# Mutations in a minibinder against a carboxymuconolactone decarboxylase family protein

The target was a carboxymuconolactone decarboxylase family protein from Nocardiaceae.

Target sequence: MPADQRERGLAMMDRVYGPGYHELVPPEEHSFPSAEETVRHLFGDIWSRPGLGMRERRLITIGATAMLGRADLLETQARGALLAGDLTAEELREIVLHLHFYVGWPNATSIMAAVEKVIRGS

Starting binder sequence: HRSLSDLAKDLSFKITRRLQLRHPHYYHRMYERSGPNGPFAKLFRYLREHGGEVRERVERMSDDEFLAFIQRIAEQ

A model of the two together, with the target as the first chain:
Amino acid sequence: MPADQRERGLAMMDRVYGPGYHELVPPEEHSFPSAEETVRHLFGDIWSRPGLGMRERRLITIGATAMLGRADLLETQARGALLAGDLTAEELREIVLHLHFYVGWPNATSIMAAVEKVIRGS
Amino acid sequence: HRSLSDLAKDLSFKITRRLQLRHPHYYHRMYERSGPNGPFAKLFRYLREHGGEVRERVERMSDDEFLAFIQRIAEQ
Repeated sequence: MPADQRERGLAMMDRVYGPGYHELVPPEEHSFPSAEETVRHLFGDIWSRPGLGMRERRLITIGATAMLGRADLLETQARGALLAGDLTAEELREIVLHLHFYVGWPNATSIMAAVEKVIRGS
Repeated sequence: HRSLSDLAKDLSFKITRRLQLRHPHYYHRMYERSGPNGPFAKLFRYLREHGGEVRERVERMSDDEFLAFIQRIAEQ
């Protein structure tokens, strides 16, 4: 049960962030309790709930990350979306355009650069 | 300077994306076999350990050489 939840969490992290991503997650014995709840709860349960699909959950998460101005997290999310085939490069550009008018100019500039970096690195 | 983890993530993305776009059928077969000991896990481990050594070589590979390189790592 707890081990199964963690395994589901790691598998979902690979779906969200890209195949092989779980290799960056430390073993349970070397992890903080909050990091373990993120793996088990956020990824092992919430991401798989039927009320919203993967694509919708990606869009919400990208919006929240863009508002925070975290270009590093947005790069990770954009890579995952491309590798899963859930969003296209064109759709990522549309997302940046849309959010430009909601997240404020400094955040919009930062996320635009992050997304273009990922797309050009393709 | 970027961390070794950041370099591995960047190289892993570039390699995985190239595989997805240039060899989509093989990419999907790898994706179907995802898991802790699956082909992507093996590829990521190799790139984390050897990525600094192989980056320029991989960039110069033909598509056939690239596929053979990936298969050698992923199918071990």

Every structure and binding outcome described here was predicted by computation, not measured.

## R48L and I73V

In the starting binder, Arg48 on helix 3 formed a salt bridge with target Glu23 and hydrogen-bonded to its backbone, while Ile73 on helix 4 had no stable target contact. Introducing R48L and I73V was predicted to raise binding, and this variant became the current lead.

Leu48 only grazed target Glu23 and Leu24, and Val73 stayed off the interface. A hydrophobic side chain may suit the surroundings of Leu24, but such light contact hardly explains the gain, and neither mutation was tested alone.

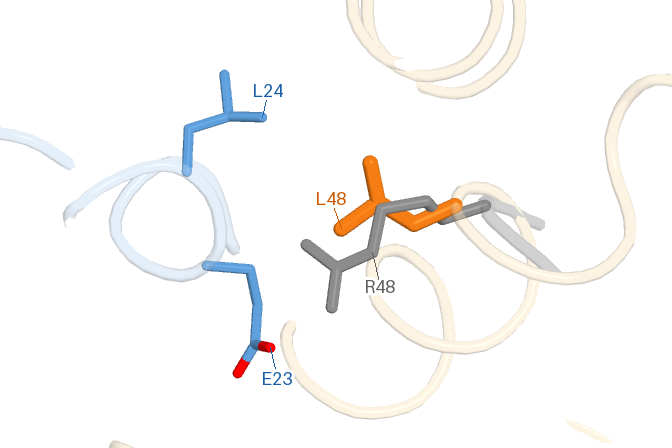
R48L beside target Glu23 and Leu24, with the old side chain in gray, the new one in orange and target residues in blue. Throughout, dashed lines are the polar contacts of just the one model drawn; the description keeps to bonds found in a majority of the models.

## T16S and Q20K

On binder helix 1, Thr16 and Gln20 both rested against target Leu83, and Gln20 hydrogen-bonded to the backbones of Leu82 and Leu83. All told, the T16S/Q20K variant was predicted to bind far more weakly than the current lead.

Ser16 still touched target Leu83, while Lys20 kept only the bond to that residue's backbone. Binder Arg17 left both target leucines, Tyr27 lost its hydrogen bond to Leu83, and Arg2 sat near the like charges of target Arg79 and Lys117. Looser packing around Leu83 probably contributed.

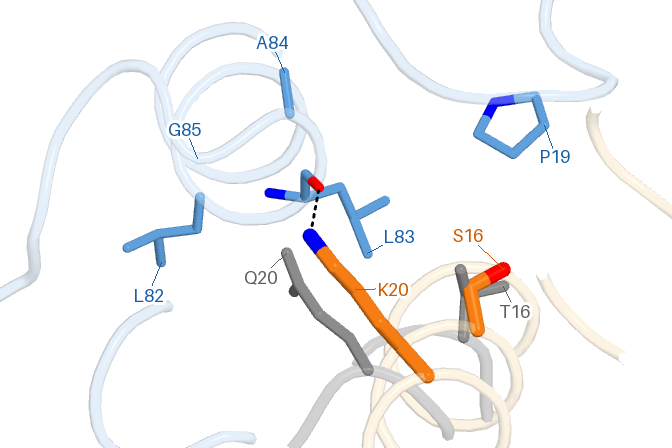
T16S and Q20K with target Pro19 and Leu82 through Gly85.

## Y31F and F44Y

Binder Tyr31 on helix 2 touched target Pro19 and Ala84, and Phe44 on helix 3 lay against target Gly20, Tyr21, Glu23 and Leu24. When Y31F and F44Y were put into the current lead, predicted affinity fell sharply.

Phe31 kept Pro19 but lost Ala84, and Tyr44 had the same neighbors as before. Burying a new hydroxyl without a partner could be costly, although the contacts changed too little to explain the drop.

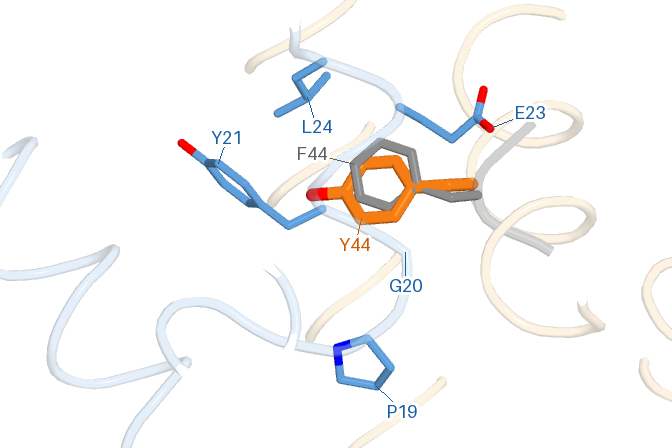
F44Y with target Pro19, Gly20, Tyr21, Glu23 and Leu24.

## R17M and Q20K

On binder helix 1, Arg17 lay against target Leu82 and Leu83, whose backbones Gln20 hydrogen-bonded. R17M with Q20K yielded a binder expected to grip the target about as firmly as the current lead, which was retained.

Met17 packed against target Leu83 and Lys20 bonded to its backbone, though binder Tyr27 no longer did. Binder Lys9, Phe13 and Leu48 picked up target Tyr21, Ser122 and Leu24, respectively. Q20K was thus tolerable in this pairing, perhaps because position 17 stayed on Leu83 and packing elsewhere compensated.

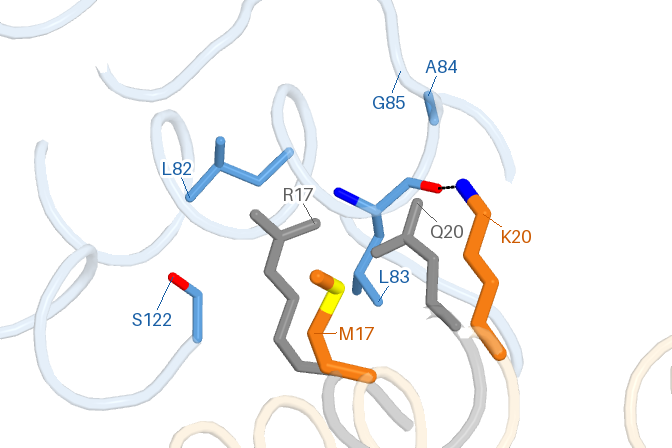
R17M and Q20K with target Leu82 through Gly85 and Ser122.

## F13Y and R17I

Phe13 on binder helix 1 nestled among target Arg79, Leu83 and Val118, one turn from where Arg17 met target Leu82 and Leu83. Introducing F13Y and R17I was predicted to lower binding far below that of the current lead.

The variant could not be placed reliably on the target, so its contacts were unknown. A hydroxyl in a largely hydrophobic site, or a branched residue replacing a long flexible one, might have spoiled the fit.

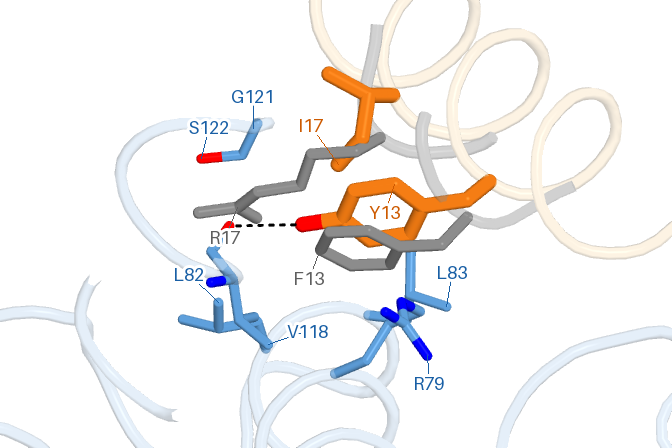
F13Y and R17I with target Arg79, Leu82, Leu83, Val118, Gly121 and Ser122.

## K14E and R17V

Lys14 on binder helix 1 touched target Gly121, and Arg17 covered target Leu82 and Leu83. Overall, the K14E/R17V variant was computed to bind much more weakly than the current lead.

No trustworthy binding arrangement emerged. Valine lacks the reach of arginine, and removing positive charge near the end of the target chain may also have hurt, but neither idea could be checked against contacts.

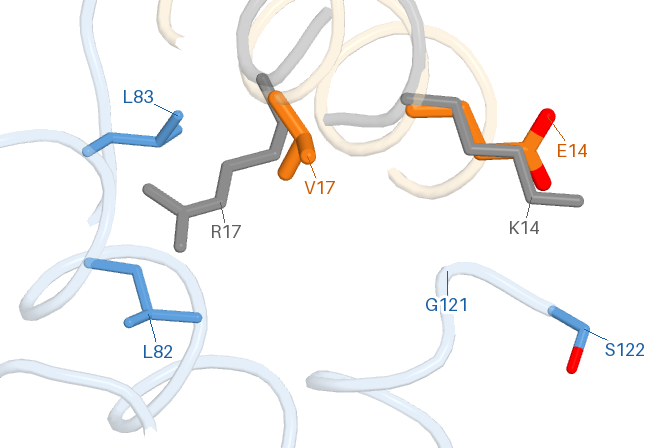
K14E and R17V, laid onto the earlier design's pose, with target Leu82, Leu83, Gly121 and Ser122.

## Q20L and R45E

Binder Gln20 hydrogen-bonded to the target backbone at Leu82 and Leu83, while Arg45 on helix 3 leaned on target Glu23 and formed a salt bridge with it. With Q20L and R45E in the current lead, modelled affinity dropped steeply.

The binder's position became uncertain. A leucine side chain cannot hydrogen-bond, and a glutamate would be expected to repel target Glu23, so either mutation could have been responsible.

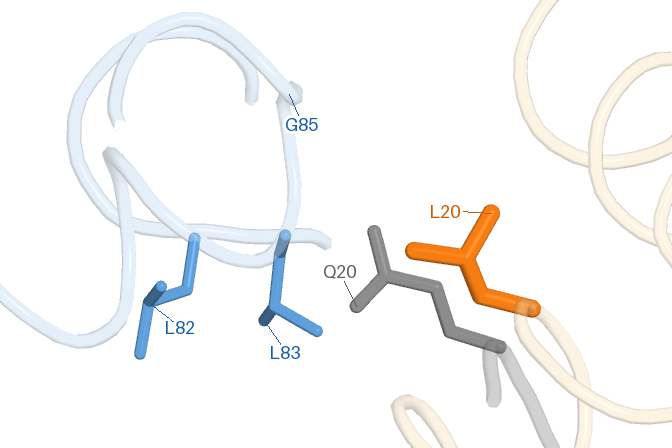
Q20L with target Leu82, Leu83 and Gly85.

## A41R and F44L

On binder helix 3, Ala41 touched target Glu23, and Phe44 spanned target Gly20, Tyr21, Glu23 and Leu24. A41R and F44L yielded a binder predicted to hold the target far less firmly than the current lead.

Arg41 packed against target His22 and Glu23, adding a hydrogen bond to the first and a salt bridge to the second, while Leu44 lost Tyr21. Exposed polar contacts often repay little of the cost of immobilizing a long side chain, and leucine may have fitted poorly, but the contacts alone did not explain the loss.

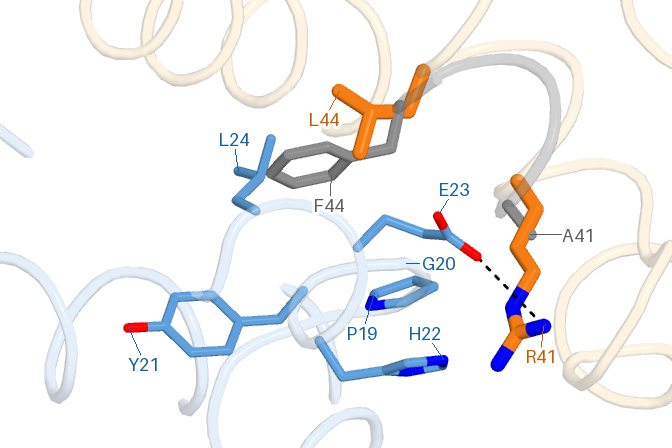
A41R and F44L with target Pro19 through Leu24.

## A41S and F44M

This variant also replaced binder Ala41, next to target Glu23, and Phe44, over target Gly20, Tyr21, Glu23 and Leu24. Introducing A41S and F44M was predicted to strengthen binding. The variant became the current lead, carrying R48L and I73V with it.

Ser41 kept the contact with target Glu23 and added a hydrogen bond to it. Met44 lay against Glu23 and Leu24, and binder Leu48 now settled onto Leu24 too. A small hydrogen-bond donor and a flexible hydrophobic side chain may together have seated helix 3 better.

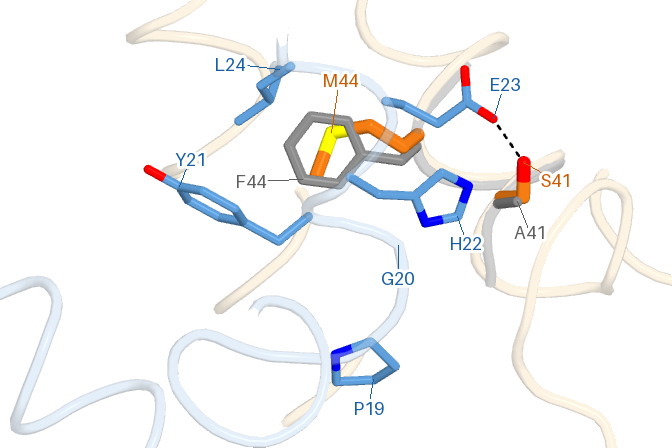
A41S and F44M with target Pro19 through Leu24.

## K9A and R17Q

On binder helix 1, Lys9 rested on target Leu24, and Arg17 reached target Leu82, Leu83 and Ser122. All told, the K9A/R17Q variant was expected to bind more weakly than the current lead.

Both shorter side chains only brushed the target. Binder Phe13 gained contact with target Leu82, but the hydrogen bonds from binder Gln20 to Leu82 and from Tyr27 to Leu83 disappeared. The long hydrocarbon stems of lysine and arginine had probably supplied useful packing.

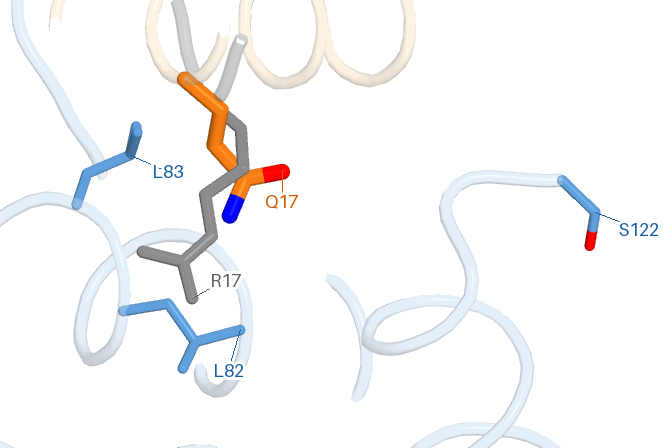
R17Q with target Leu82, Leu83 and Ser122.

## Q20L and Y27H

Binder Gln20 and, from helix 2, Tyr27 both hydrogen-bonded to the backbone of target Leu83, with Gln20 also reaching Leu82. When Q20L and Y27H went into the current lead, predicted affinity fell a long way.

As with the earlier Q20L variant, the complex could not be modelled with confidence. This suggested that position 20 needs a hydrogen-bond donor, although the shorter histidine may have shared the blame.

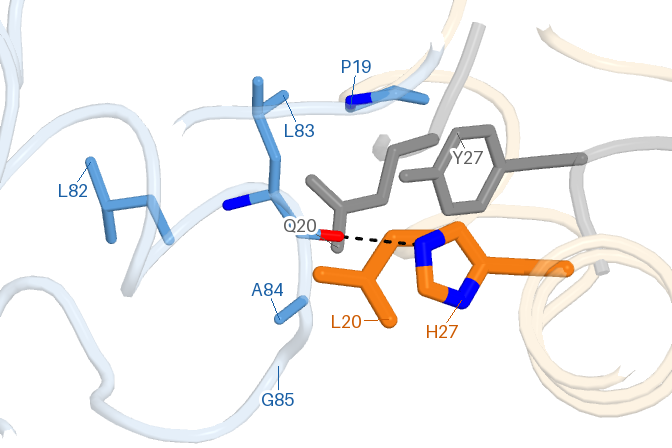
Q20L and Y27H with target Pro19 and Leu82 through Gly85.

## Y27R and R45H

Binder Tyr27 bonded to the backbone of target Leu83, and Arg45 paired with target Glu23. Y27R and R45H gave a binder computed to grip much less firmly than the current lead.

Arg27 scarcely reached Leu83 and His45 made no lasting contact, though binder Thr16 gained target Pro19. Weakening the attachment to both target patches at once probably accounted for the decline.

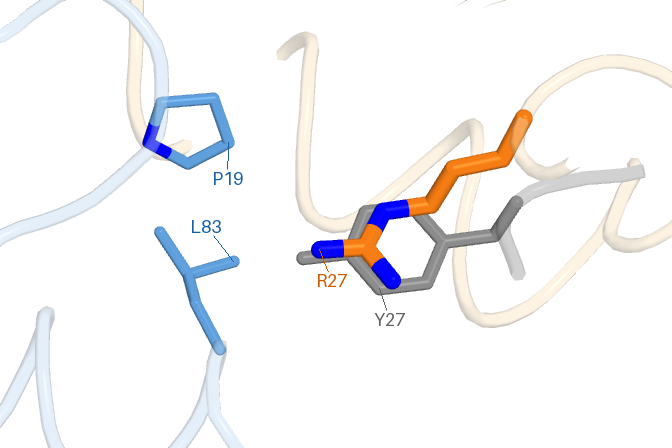
Y27R with target Pro19 and Leu83.

## Y31I and S34T

Binder Tyr31 lay against target Pro19, which Ser34, in a binder loop, only skimmed. Introducing Y31I and S34T was predicted to leave binding roughly intact, and the current lead stayed.

Neither new residue contacted the target consistently. Binder Arg17 and Gln20 let go of target Leu82, and Tyr27 lost its hydrogen bond. In possible compensation, binder Phe13 reached Leu82, Thr16 met Pro19, and Ser41 hydrogen-bonded to target His22. The ring at position 31 appeared dispensable here.

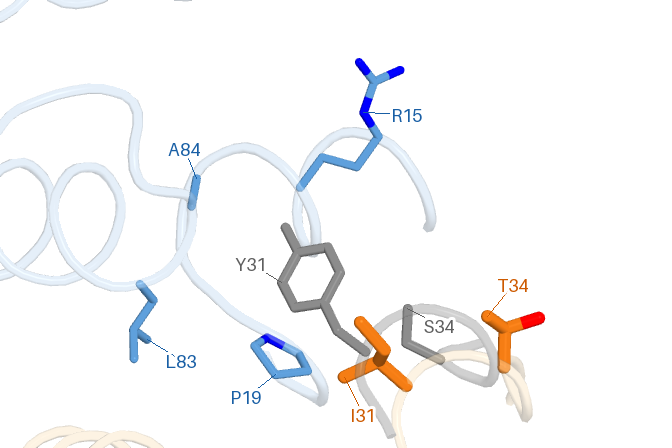
Y31I and S34T with target Arg15, Pro19, Leu83 and Ala84.

## R17K and R45Q

Binder Arg17 stretched across target Leu82, Leu83 and Ser122, while Arg45 made the salt bridge to target Glu23. On balance, the R17K/R45Q variant was predicted to bind more weakly than the current lead.

Lys17 kept only Leu83, and Gln45 stayed against Glu23 with a hydrogen bond replacing the salt bridge. Binder Gln20 lost its bond to Leu82, Tyr27 its bond to Leu83, and Met44 its contact with target Leu24. Reduced packing and the missing charge pair may both have mattered.

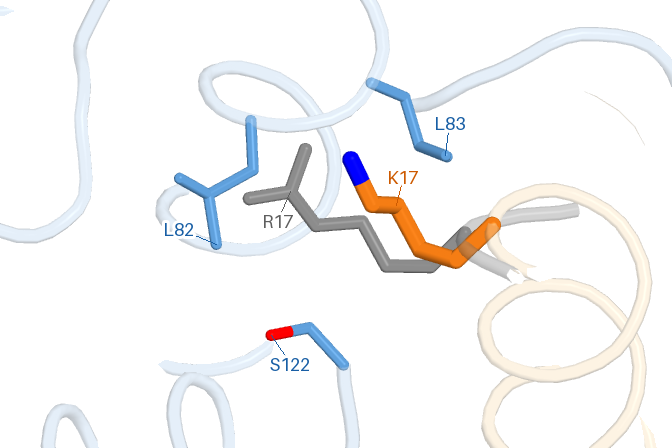
R17K with target Leu82, Leu83 and Ser122.

## H28Q and P36A

His28 on binder helix 2 had no persistent target contact, and the loop residue Pro36 only grazed target His22. When H28Q and P36A were put into the binder, predicted affinity held about level, and the current lead was kept.

Gln28 remained off the interface and Ala36 touched His22 just as lightly. Both positions were probably too peripheral to matter much.

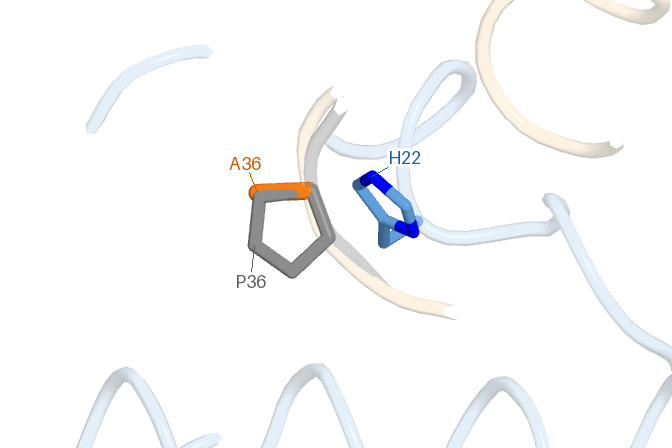
P36A with target His22.

## Q20K and M44W

Binder Gln20 bonded to the target backbone at Leu82 and Leu83, and Met44 sat against target Glu23 and Leu24. Q20K and M44W yielded a binder with a far weaker predicted grip than the current lead.

Trp44 additionally covered target Gly20 and Tyr21 and hydrogen-bonded to the Pro19 backbone, and binder Ser41 bonded to target His22. However, Lys20 kept only its bond to Leu83, and binder Arg17 left both target leucines, as in T16S/Q20K. That shared loss may have outweighed the new contacts, though the bulk of tryptophan could also have contributed.

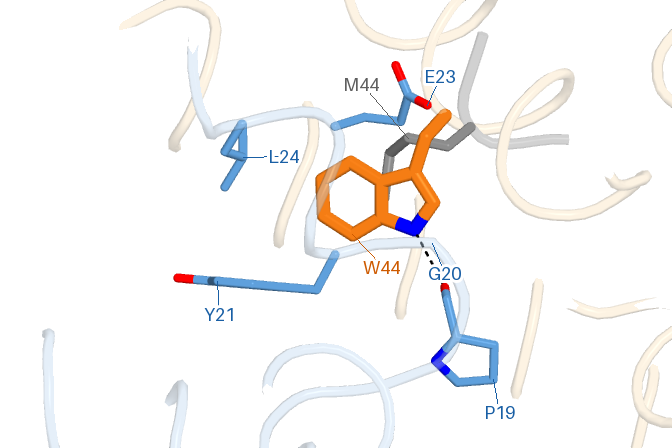
M44W with target Pro19, Gly20, Tyr21, Glu23 and Leu24.

## K9P and F40W

Binder Lys9 touched target Leu24, and Phe40 on helix 3 rested on target Pro19. Introducing K9P and F40W into the current lead was predicted to lower binding greatly.

Pro9 made only glancing contact with target Leu24 and Arg79, Trp40 stayed on Pro19, and binder Ser41 gained a hydrogen bond to target His22. Proline removed packing, as alanine had, and may also have distorted helix 1. A cost from the larger ring could not be excluded.

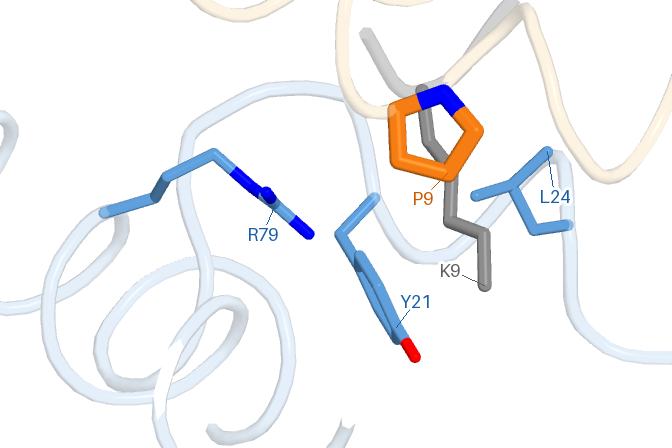
K9P with target Tyr21, Leu24 and Arg79.

## A41S, F44M, R48L and I73V together

The best design carried these four mutations and was predicted to bind far more strongly than the starting binder. Its confidently modelled interface also included a salt bridge from binder Asp10 to target Arg79.

Final binder sequence: HRSLSDLAKDLSFKITRRLQLRHPHYYHRMYERSGPNGPFSKLMRYLLEHGGEVRERVERMSDDEFLAFIQRVAEQ

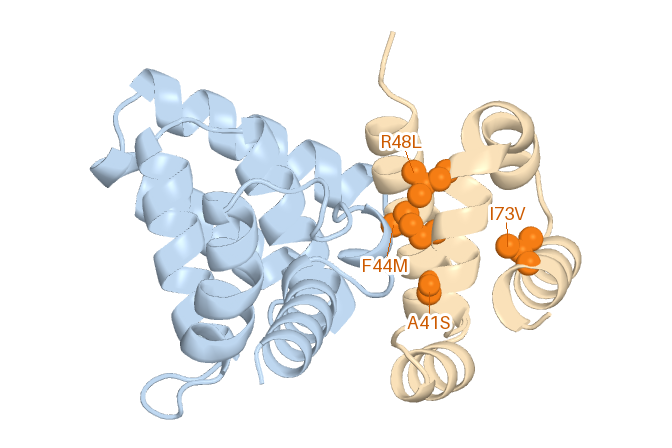
The final complex, with the target in pale blue, the binder in pale orange and side chains that differ from the start as orange spheres.

## What the target wants from a binder

The predictions favored a binder that engaged two target patches, although paired mutations made each positional preference an inference. Around target Leu82 and Leu83, they favored the binder's Phe13 ring, Thr16, a long unbranched side chain at 17 and a hydrogen-bond donor at 20. Arg17 with Gln20 served, as did Met17 with Lys20. The bond from binder Tyr27 could be lost when other contacts formed.

Along target Pro19 to Leu24, they favored binder Phe40 on Pro19, small polar Ser41 and positive Arg45 at Glu23, and nonpolar packing on Leu24 from Met44, Leu48 and the stem of Lys9. Binder positions 28, 34 and 36 tolerated the changes tried.

The predictions disfavored variants with leucine at 20, valine or isoleucine at 17, alanine or proline at 9, any tested replacement of Arg45, or tyrosine, leucine or tryptophan at 44. Extra contacts from large side chains did not ensure better predicted binding, and the favored design used modest ones at 41, 44 and 48 while keeping the packing around target Leu83.